Mutations in a minibinder against a zinc ribbon binding domain protein

The target was a zinc ribbon binding domain protein from unclassified Bastillevirinae.

Target sequence: MDMEYYRTKMIECGYIAAEGSPIKCFHCNSKNMEKYNKYYDSAWGLVIFSVRCKDCQKDILTRFYGDWYVLREYKNNVSFTKV

Starting binder sequence: SEELIRRLLERLVRKALREGIDKEEIREVLREIFRSQGVPPYDSVIEMLVRNLVILIRKFKKRHGNGNDEKAVRRLIRVVVKIVVTVIRLERQQ

Predicted complex (target, then binder):
């Protein structure tokens, strides 16, 4: 699996920060994003959340405790035009 | 069902707390869970879950040692179950 390659390219293109926080939508370049589907635990804090673009309504990623999940459809369709 | 997932993950987590982390065992249990739910156990997804579980178990040990705080263990298991069930739901949406 090329998850580290994917992350590296997403950081290089300015879509996510080094720690994985979304910066802008890789579908439409909008910075207008929101968190949703949040799961809080009293002991562990914010365990799960998803991010979607408010402008194009597409999902960006879901963050789990200590890692990121991106739908395979989006991973396959992301263009890395700035290497 | 979620009850099967919970039982398998509870057994896995309690064993890891008692005996230490065995990544190959975590992989095997996660693959069994995915297959039981009709979801292909893609390596990239399984490895992401292994990393998550290892982080959670290590942080639990730092907070509680190998102690017998049953309430804390149940909370850890609840979080682990929620993560795995959520990933399975996301995989099904594709």
């Amino acid at each position: 699996m090329d998850m580290e390659y994917y992350r590296t390219k997403m950081i290089e293109c300015g879509y996510i920060a080094a720690e994985g926080s979304p910066i802008k939508c890789f579908h439409c370049n909008s910075k207008n994003m929101e968190k949703y589907n949040k799961y809080y635990d009293s002991a562990w804090g914010l365990v799960i959340f998803s991010v979607r673009c408010k402008d194009c309504q597409k999902d960006i990623l879901t963050r789990f405790y200590g890692d990121w999940y991106v739908l395979r459809e989006y991973k396959n369709n992301v263009s890395f035009t700035k290497v | 069902s979620e009850e099967l997932i919970r039982r398998l993950l509870e057994r896995l987590v309690r064993k890891a707390l008692r005996e230490g982390i065995d990544k190959e065992e975590i992989r095997e249990v996660l693959r069994e869970i995915f297959r039981s739910q009709g979801v292909p156990p893609y390596d990239s997804v399984i490895e992401m879950l292994v990393r998550n579980l290892v982080i959670l178990i290590r942080k639990f040990k730092k907070r509680h040692g190998n102690g017998n705080d049953e309430k804390a263990v149940r909370r850890l298991i609840r979080v682990v179950v929620k993560i795995v069930v959520t990933v399975i739901r996301l995989e099904r949406q594709q």

All structures and binding outcomes were predicted by computation, and none was measured.

The first design, with glutamate in place of binder Tyr42 and arginine in place of Val79, was strongly disfavored by the calculation relative to the start. Tyr42 had rested against target Arg72, and Val79 against target Asp41, Trp44 and Val47. The mutant could not be placed reliably on the target, so no new contacts were available to explain the loss.

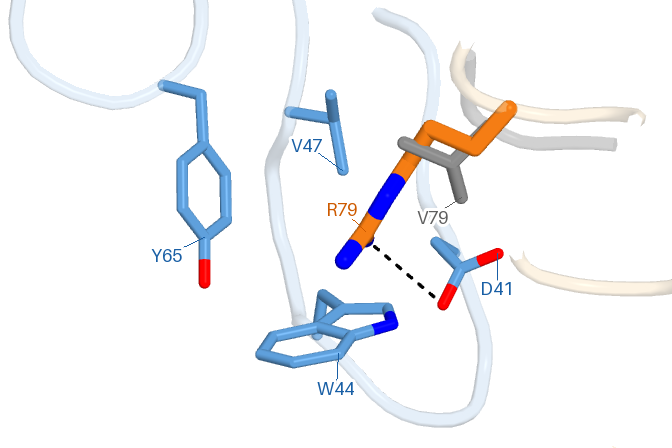
Arginine (orange) in place of binder Val79 (gray), with target Asp41, Trp44, Val47 and Tyr65 in blue. These views use one predicted model apiece and draw its polar contacts as dashes; the text goes by what most predictions agree on, which may be fewer bonds.

With leucine in place of Ser44 and asparagine in place of Val79, the binder underperformed the start in silico. Leu44, in helix 3, reached target Met3. Asn79, in helix 4, hydrogen-bonded to target Tyr39 but lacked valine's contacts with Trp44 and Val47, suggesting that a polar bond was a poor exchange for nonpolar packing.

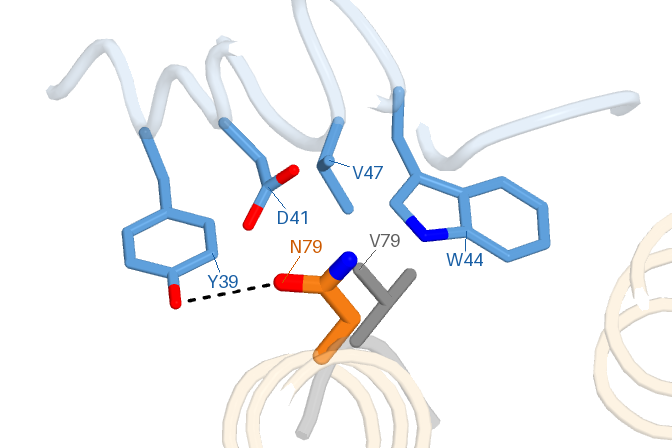
Asparagine in place of binder Val79, with target Tyr39, Asp41, Trp44 and Val47.

The next binder had phenylalanine in place of Met48, leucine in place of Asn52, and methionine in place of both Val85 and Val87. The modelled interface improved, making this the running best. Phe48 added a contact with target Trp68, Leu52 traded a hydrogen bond to the target backbone for packing against Phe64, and Met87 reached target Tyr69 as well as Phe64. Met85 made no lasting contact. Broader nonpolar coverage of these aromatic rings may explain the joint gain.

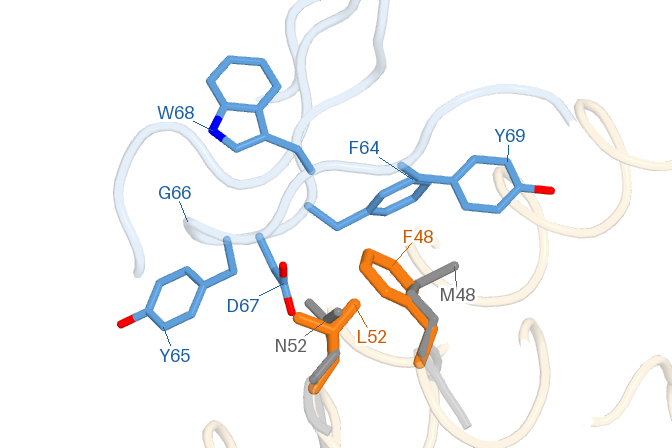
Phenylalanine in place of binder Met48 and leucine in place of Asn52, with target Phe64 through Tyr69.

Tryptophan in place of binder Leu76 and aspartate in place of Lys82 made the modelled interaction much weaker than in the running best. Trp76 still met target Trp44, and Asp82 added a hydrogen bond to target Tyr39. Binder Val79, however, lost target Trp44, possibly because the bulky new ring one helical turn away disturbed its fit.

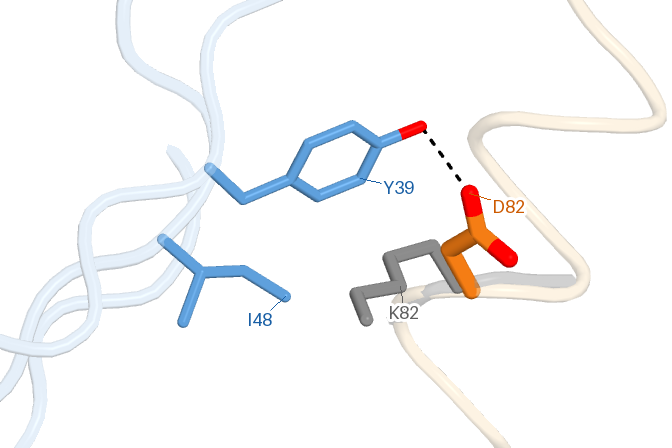
Aspartate in place of binder Lys82, with target Tyr39 and Ile48.

Arginine in place of binder Tyr42 and phenylalanine in place of Ile55 left the modelled interaction essentially unchanged, and neither was kept. Arg42 exchanged contact with target Arg72 for a hydrogen bond to the Asn77 backbone, while Phe55 touched target Trp68 as well as Tyr65. Binder Gln94 lost its bond to the target Arg72 backbone, perhaps offsetting the additions.

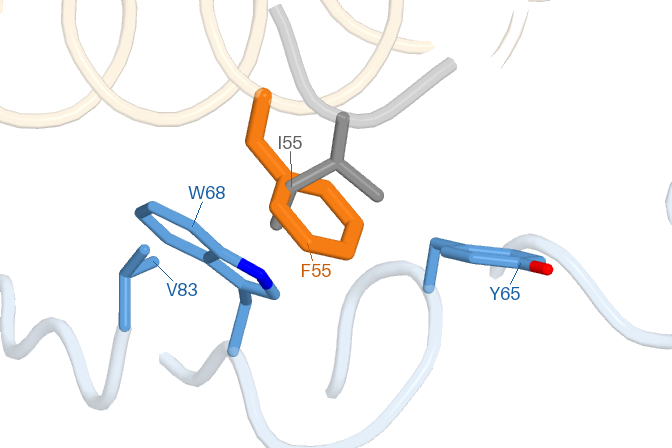
Phenylalanine in place of binder Ile55, with target Tyr65, Trp68 and Val83.

A binder with glutamine in place of Tyr42, methionine in place of both Lys59 and Arg63, and proline in place of Met87 greatly underperformed the running best in silico. Gln42 hydrogen-bonded to target Arg72, but Met59 lacked lysine's bond to target Tyr65. Pro87 retained target Phe64 and Tyr69, while nearby binder Ile83 lost target Ile48. Proline cannot donate a backbone hydrogen bond and may have distorted helix 4.

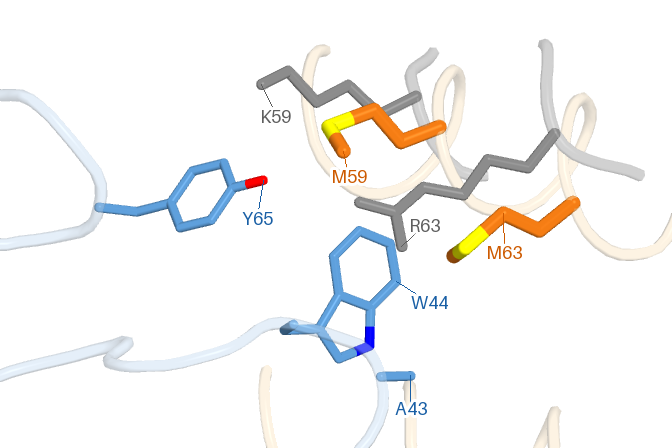
Methionine in place of binder Lys59 and Arg63, with target Ala43, Trp44 and Tyr65.

Glutamine in place of binder Leu56, tyrosine in place of both Lys82 and Leu90, and isoleucine in place of Met87 were together heavily disfavored by the calculation. Leu56 had lain against target Trp44 and Tyr65, and Leu90 against target Thr62, Phe64 and Tyr69. Added polarity or bulk might have disrupted this packing, but no dependable model of the complex emerged to show the cause.

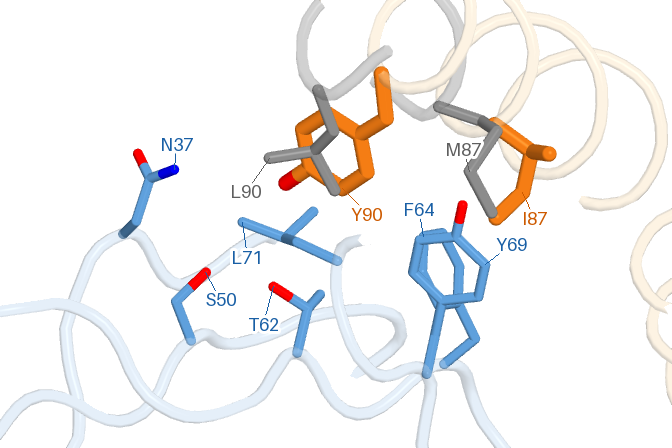
Tyrosine in place of binder Leu90 and isoleucine in place of Met87, with target Thr62, Phe64, Tyr69 and Leu71.

With glutamine in place of Arg78 and leucine in place of Met87, the binder roughly matched the running best in silico and did not replace it. Either residue at position 78 only grazed target Tyr39. Leu87 preserved the contacts with target Phe64 and Tyr69, consistent with one aliphatic side chain standing in for another.

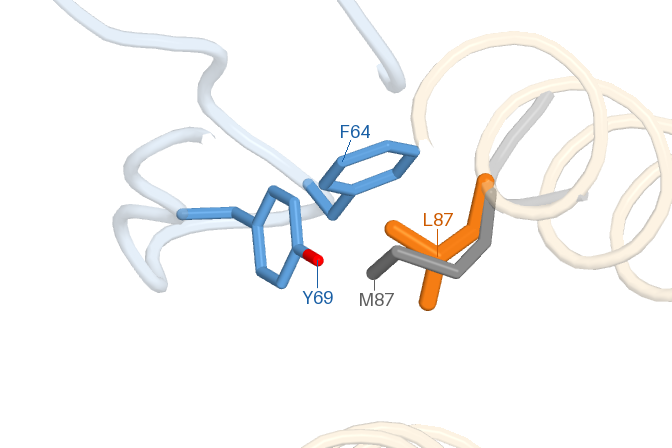
Leucine in place of binder Met87, with target Phe64 and Tyr69.

Proline in place of binder Lys82 and phenylalanine in place of Ile83 caused the modelled interface to deteriorate. Pro82 still touched target Tyr39, and Phe83 added target Tyr65 to the existing Val47, Ile48 and Phe64. These contacts did not explain the decline, although helix strain or crowding was possible.

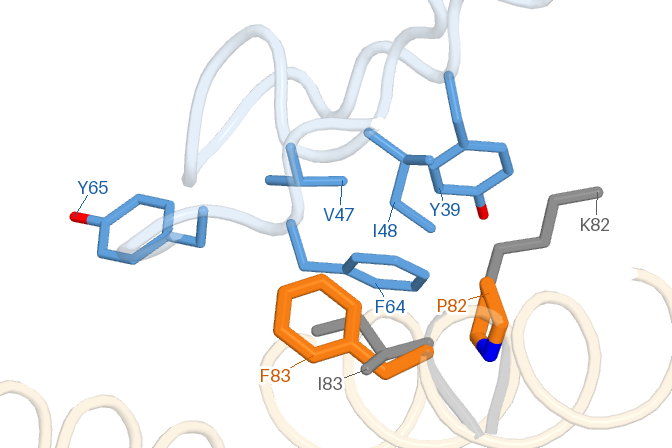
Phenylalanine in place of binder Ile83 and proline in place of Lys82, with target Tyr39, Val47, Ile48, Phe64 and Tyr65.

When the binder carried lysine in place of Tyr42 and aspartate in place of Lys82, the modelled interaction got weaker. Lys42 put a positive charge near target Arg72, where tyrosine had packed, and may have been repelled. Asp82 again hydrogen-bonded to target Tyr39, but its short, acidic side chain may have suited that ring less well than lysine's long one.

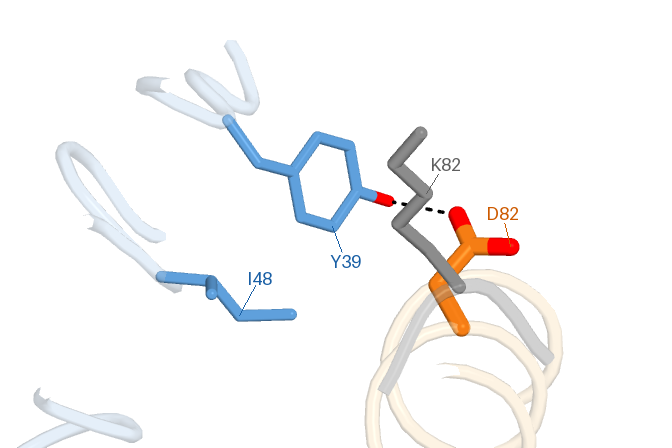
Aspartate in place of binder Lys82, shown beside target Tyr39 and Ile48.

Lysine in place of binder Tyr42, paired with methionine in place of Leu56, was favored by the calculation and gave the new running best. Here Lys42, in a loop, had no persistent target partner. Met56 kept leucine's contacts with target Trp44 and Tyr65, so no new contact explained the gain, though its flexible chain may have fitted the rings better. The result also cast suspicion on Asp82 in the preceding design, which shared Lys42.

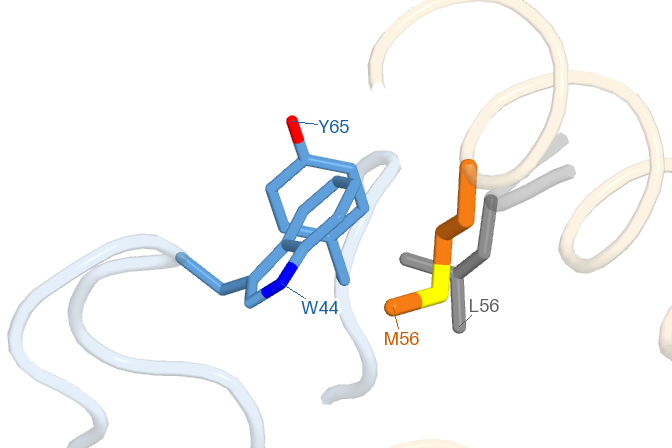
Methionine in place of binder Leu56, with target Trp44 and Tyr65.

Arginine in place of binder Lys42 and aspartate in place of Ser44 made no appreciable difference in the calculation, and the running best stood. Position 42 remained without a stable partner. Asp44 gained target Met3, and binder Arg75 hydrogen-bonded to target Ser42, but these additions brought no evident net benefit.

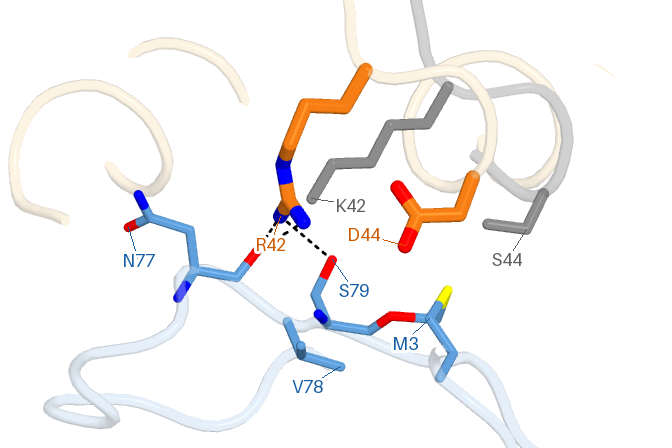
Arginine in place of binder Lys42 and aspartate in place of Ser44, with target Met3, Asn77, Val78 and Ser79.

A binder with asparagine in place of Phe48 and proline in place of Arg63 outperformed the running best in silico and succeeded it. Asn48 kept target Trp68 but gave up Phe64, and neighboring binder Leu49 now also met Trp68. Pro63 lacked arginine's hydrogen bond to the target Ala43 backbone. The smaller residue may have let helix 3 settle against Trp68, or proline may have stiffened its loop; the two effects were not separated.

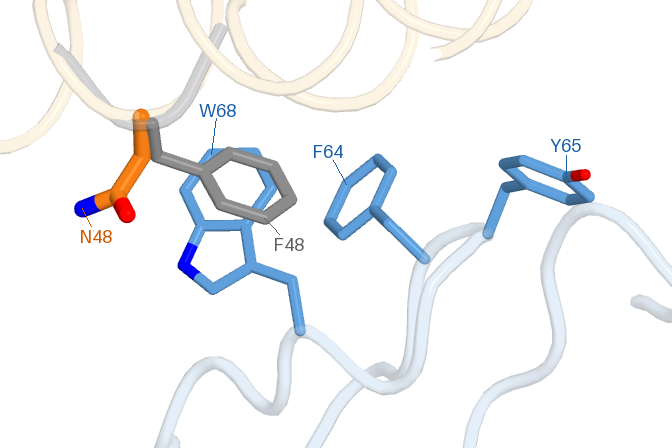
Asparagine in place of binder Phe48, with target Phe64, Tyr65 and Trp68.

With tyrosine in place of binder Leu52 and isoleucine in place of Met56, the modelled interface deteriorated sharply. Leu52 had rested on target Tyr65, whereas Tyr52 also reached Phe64 and Trp68 and hydrogen-bonded to the target backbone from Phe64 to Gly66. Ile56 held target Trp44 but lost Tyr65. That loss, or the cost of accommodating tyrosine, may have outweighed the new contacts.

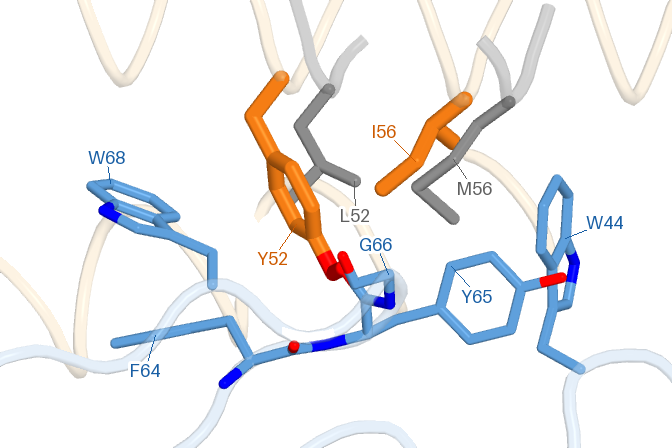
Tyrosine in place of binder Leu52 and isoleucine in place of Met56, with target Trp44, Phe64, Tyr65, Gly66 and Trp68.

Another binder combined histidine in place of Asn48, methionine in place of Arg75, glycine in place of Leu76 and aspartate in place of Arg78. Its modelled interaction was far weaker than that of the running best. His48 retained target Trp68, but Met75 forfeited the salt bridge to target Asp41, and Gly76 scarcely reached target Trp44. Both losses plausibly contributed, and glycine may also have loosened helix 4.

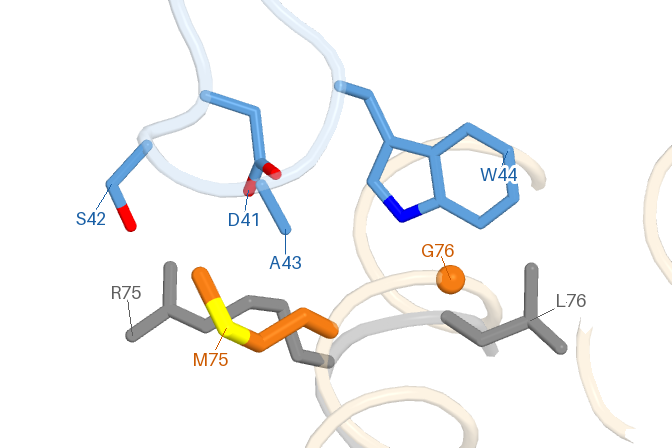
Methionine in place of binder Arg75 and glycine in place of Leu76, with target Asp41 through Trp44.

Methionine in place of binder Asn48 and leucine in place of Ile88 were strongly disfavored by the calculation. Met48 lay against target Phe64 and Tyr69 instead of Trp68, and binder Leu49 and Met87 also lost Trp68. Disengagement from that ring probably outweighed gains such as a salt bridge from binder Arg78 to target Asp41. Position 88 had no consistent target contact, though an effect within the binder remained possible.

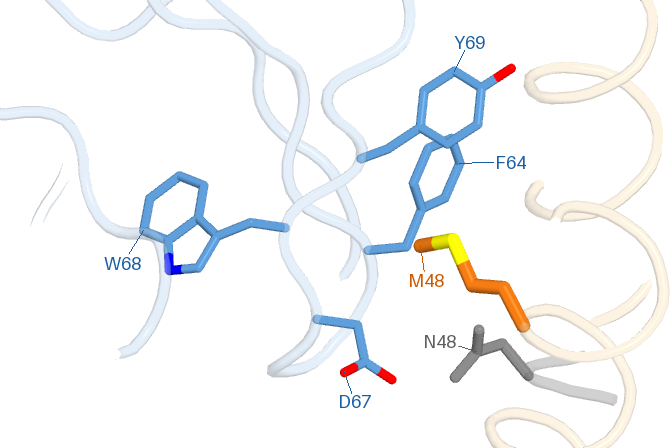
Methionine in place of binder Asn48, with target Phe64, Asp67, Trp68 and Tyr69.

The overall best design carried Lys42, Asn48, Leu52, Met56, Pro63, Met85 and Met87. It far outperformed the start in silico, and its interface was predicted with confidence.

Final binder sequence: SEELIRRLLERLVRKALREGIDKEEIREVLREIFRSQGVPPKDSVIENLVRLLVIMIRKFKKPHGNGNDEKAVRRLIRVVVKIVMTMIRLERQQ

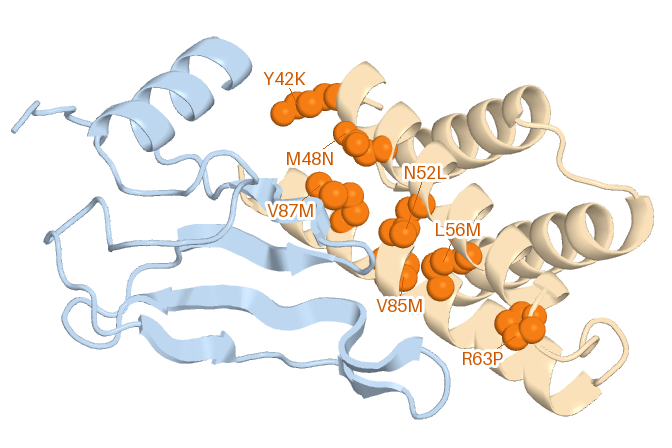
The final complex, with the target in pale blue, the binder in pale orange and side chains that differ from the start as orange spheres.

Overall, the predictions favored a largely nonpolar face on binder helices 3 and 4, covering target Trp44, Phe64, Tyr65 and Trp68. Binder Met56, Phe60, Leu76 and Val79 gathered around Trp44, while Ile83, Thr86, Met87 and Leu90 covered Phe64. Binder Leu52 met Tyr65, and a compact Asn48 accompanied Leu49 and Met87 at Trp68. Long basic side chains completed the favored interface, with binder Lys59 hydrogen-bonded to target Tyr65, Arg75 paired with target Asp41, and Lys82 against target Tyr39.

Because mutations always came in groups, individual preferences remained inferences. The calculation disfavored binders containing polar residues at 79, glutamine or isoleucine at 56, aspartate at 82, tyrosine at 52, glycine or tryptophan at 76, or a return to methionine at 48. Proline was tolerated in the loop at 63, but within helix 4 it appeared only in disfavored designs. Preserving aliphatic packing against the target's aromatic rings generally fared better in the predictions than adding hydrogen bonds.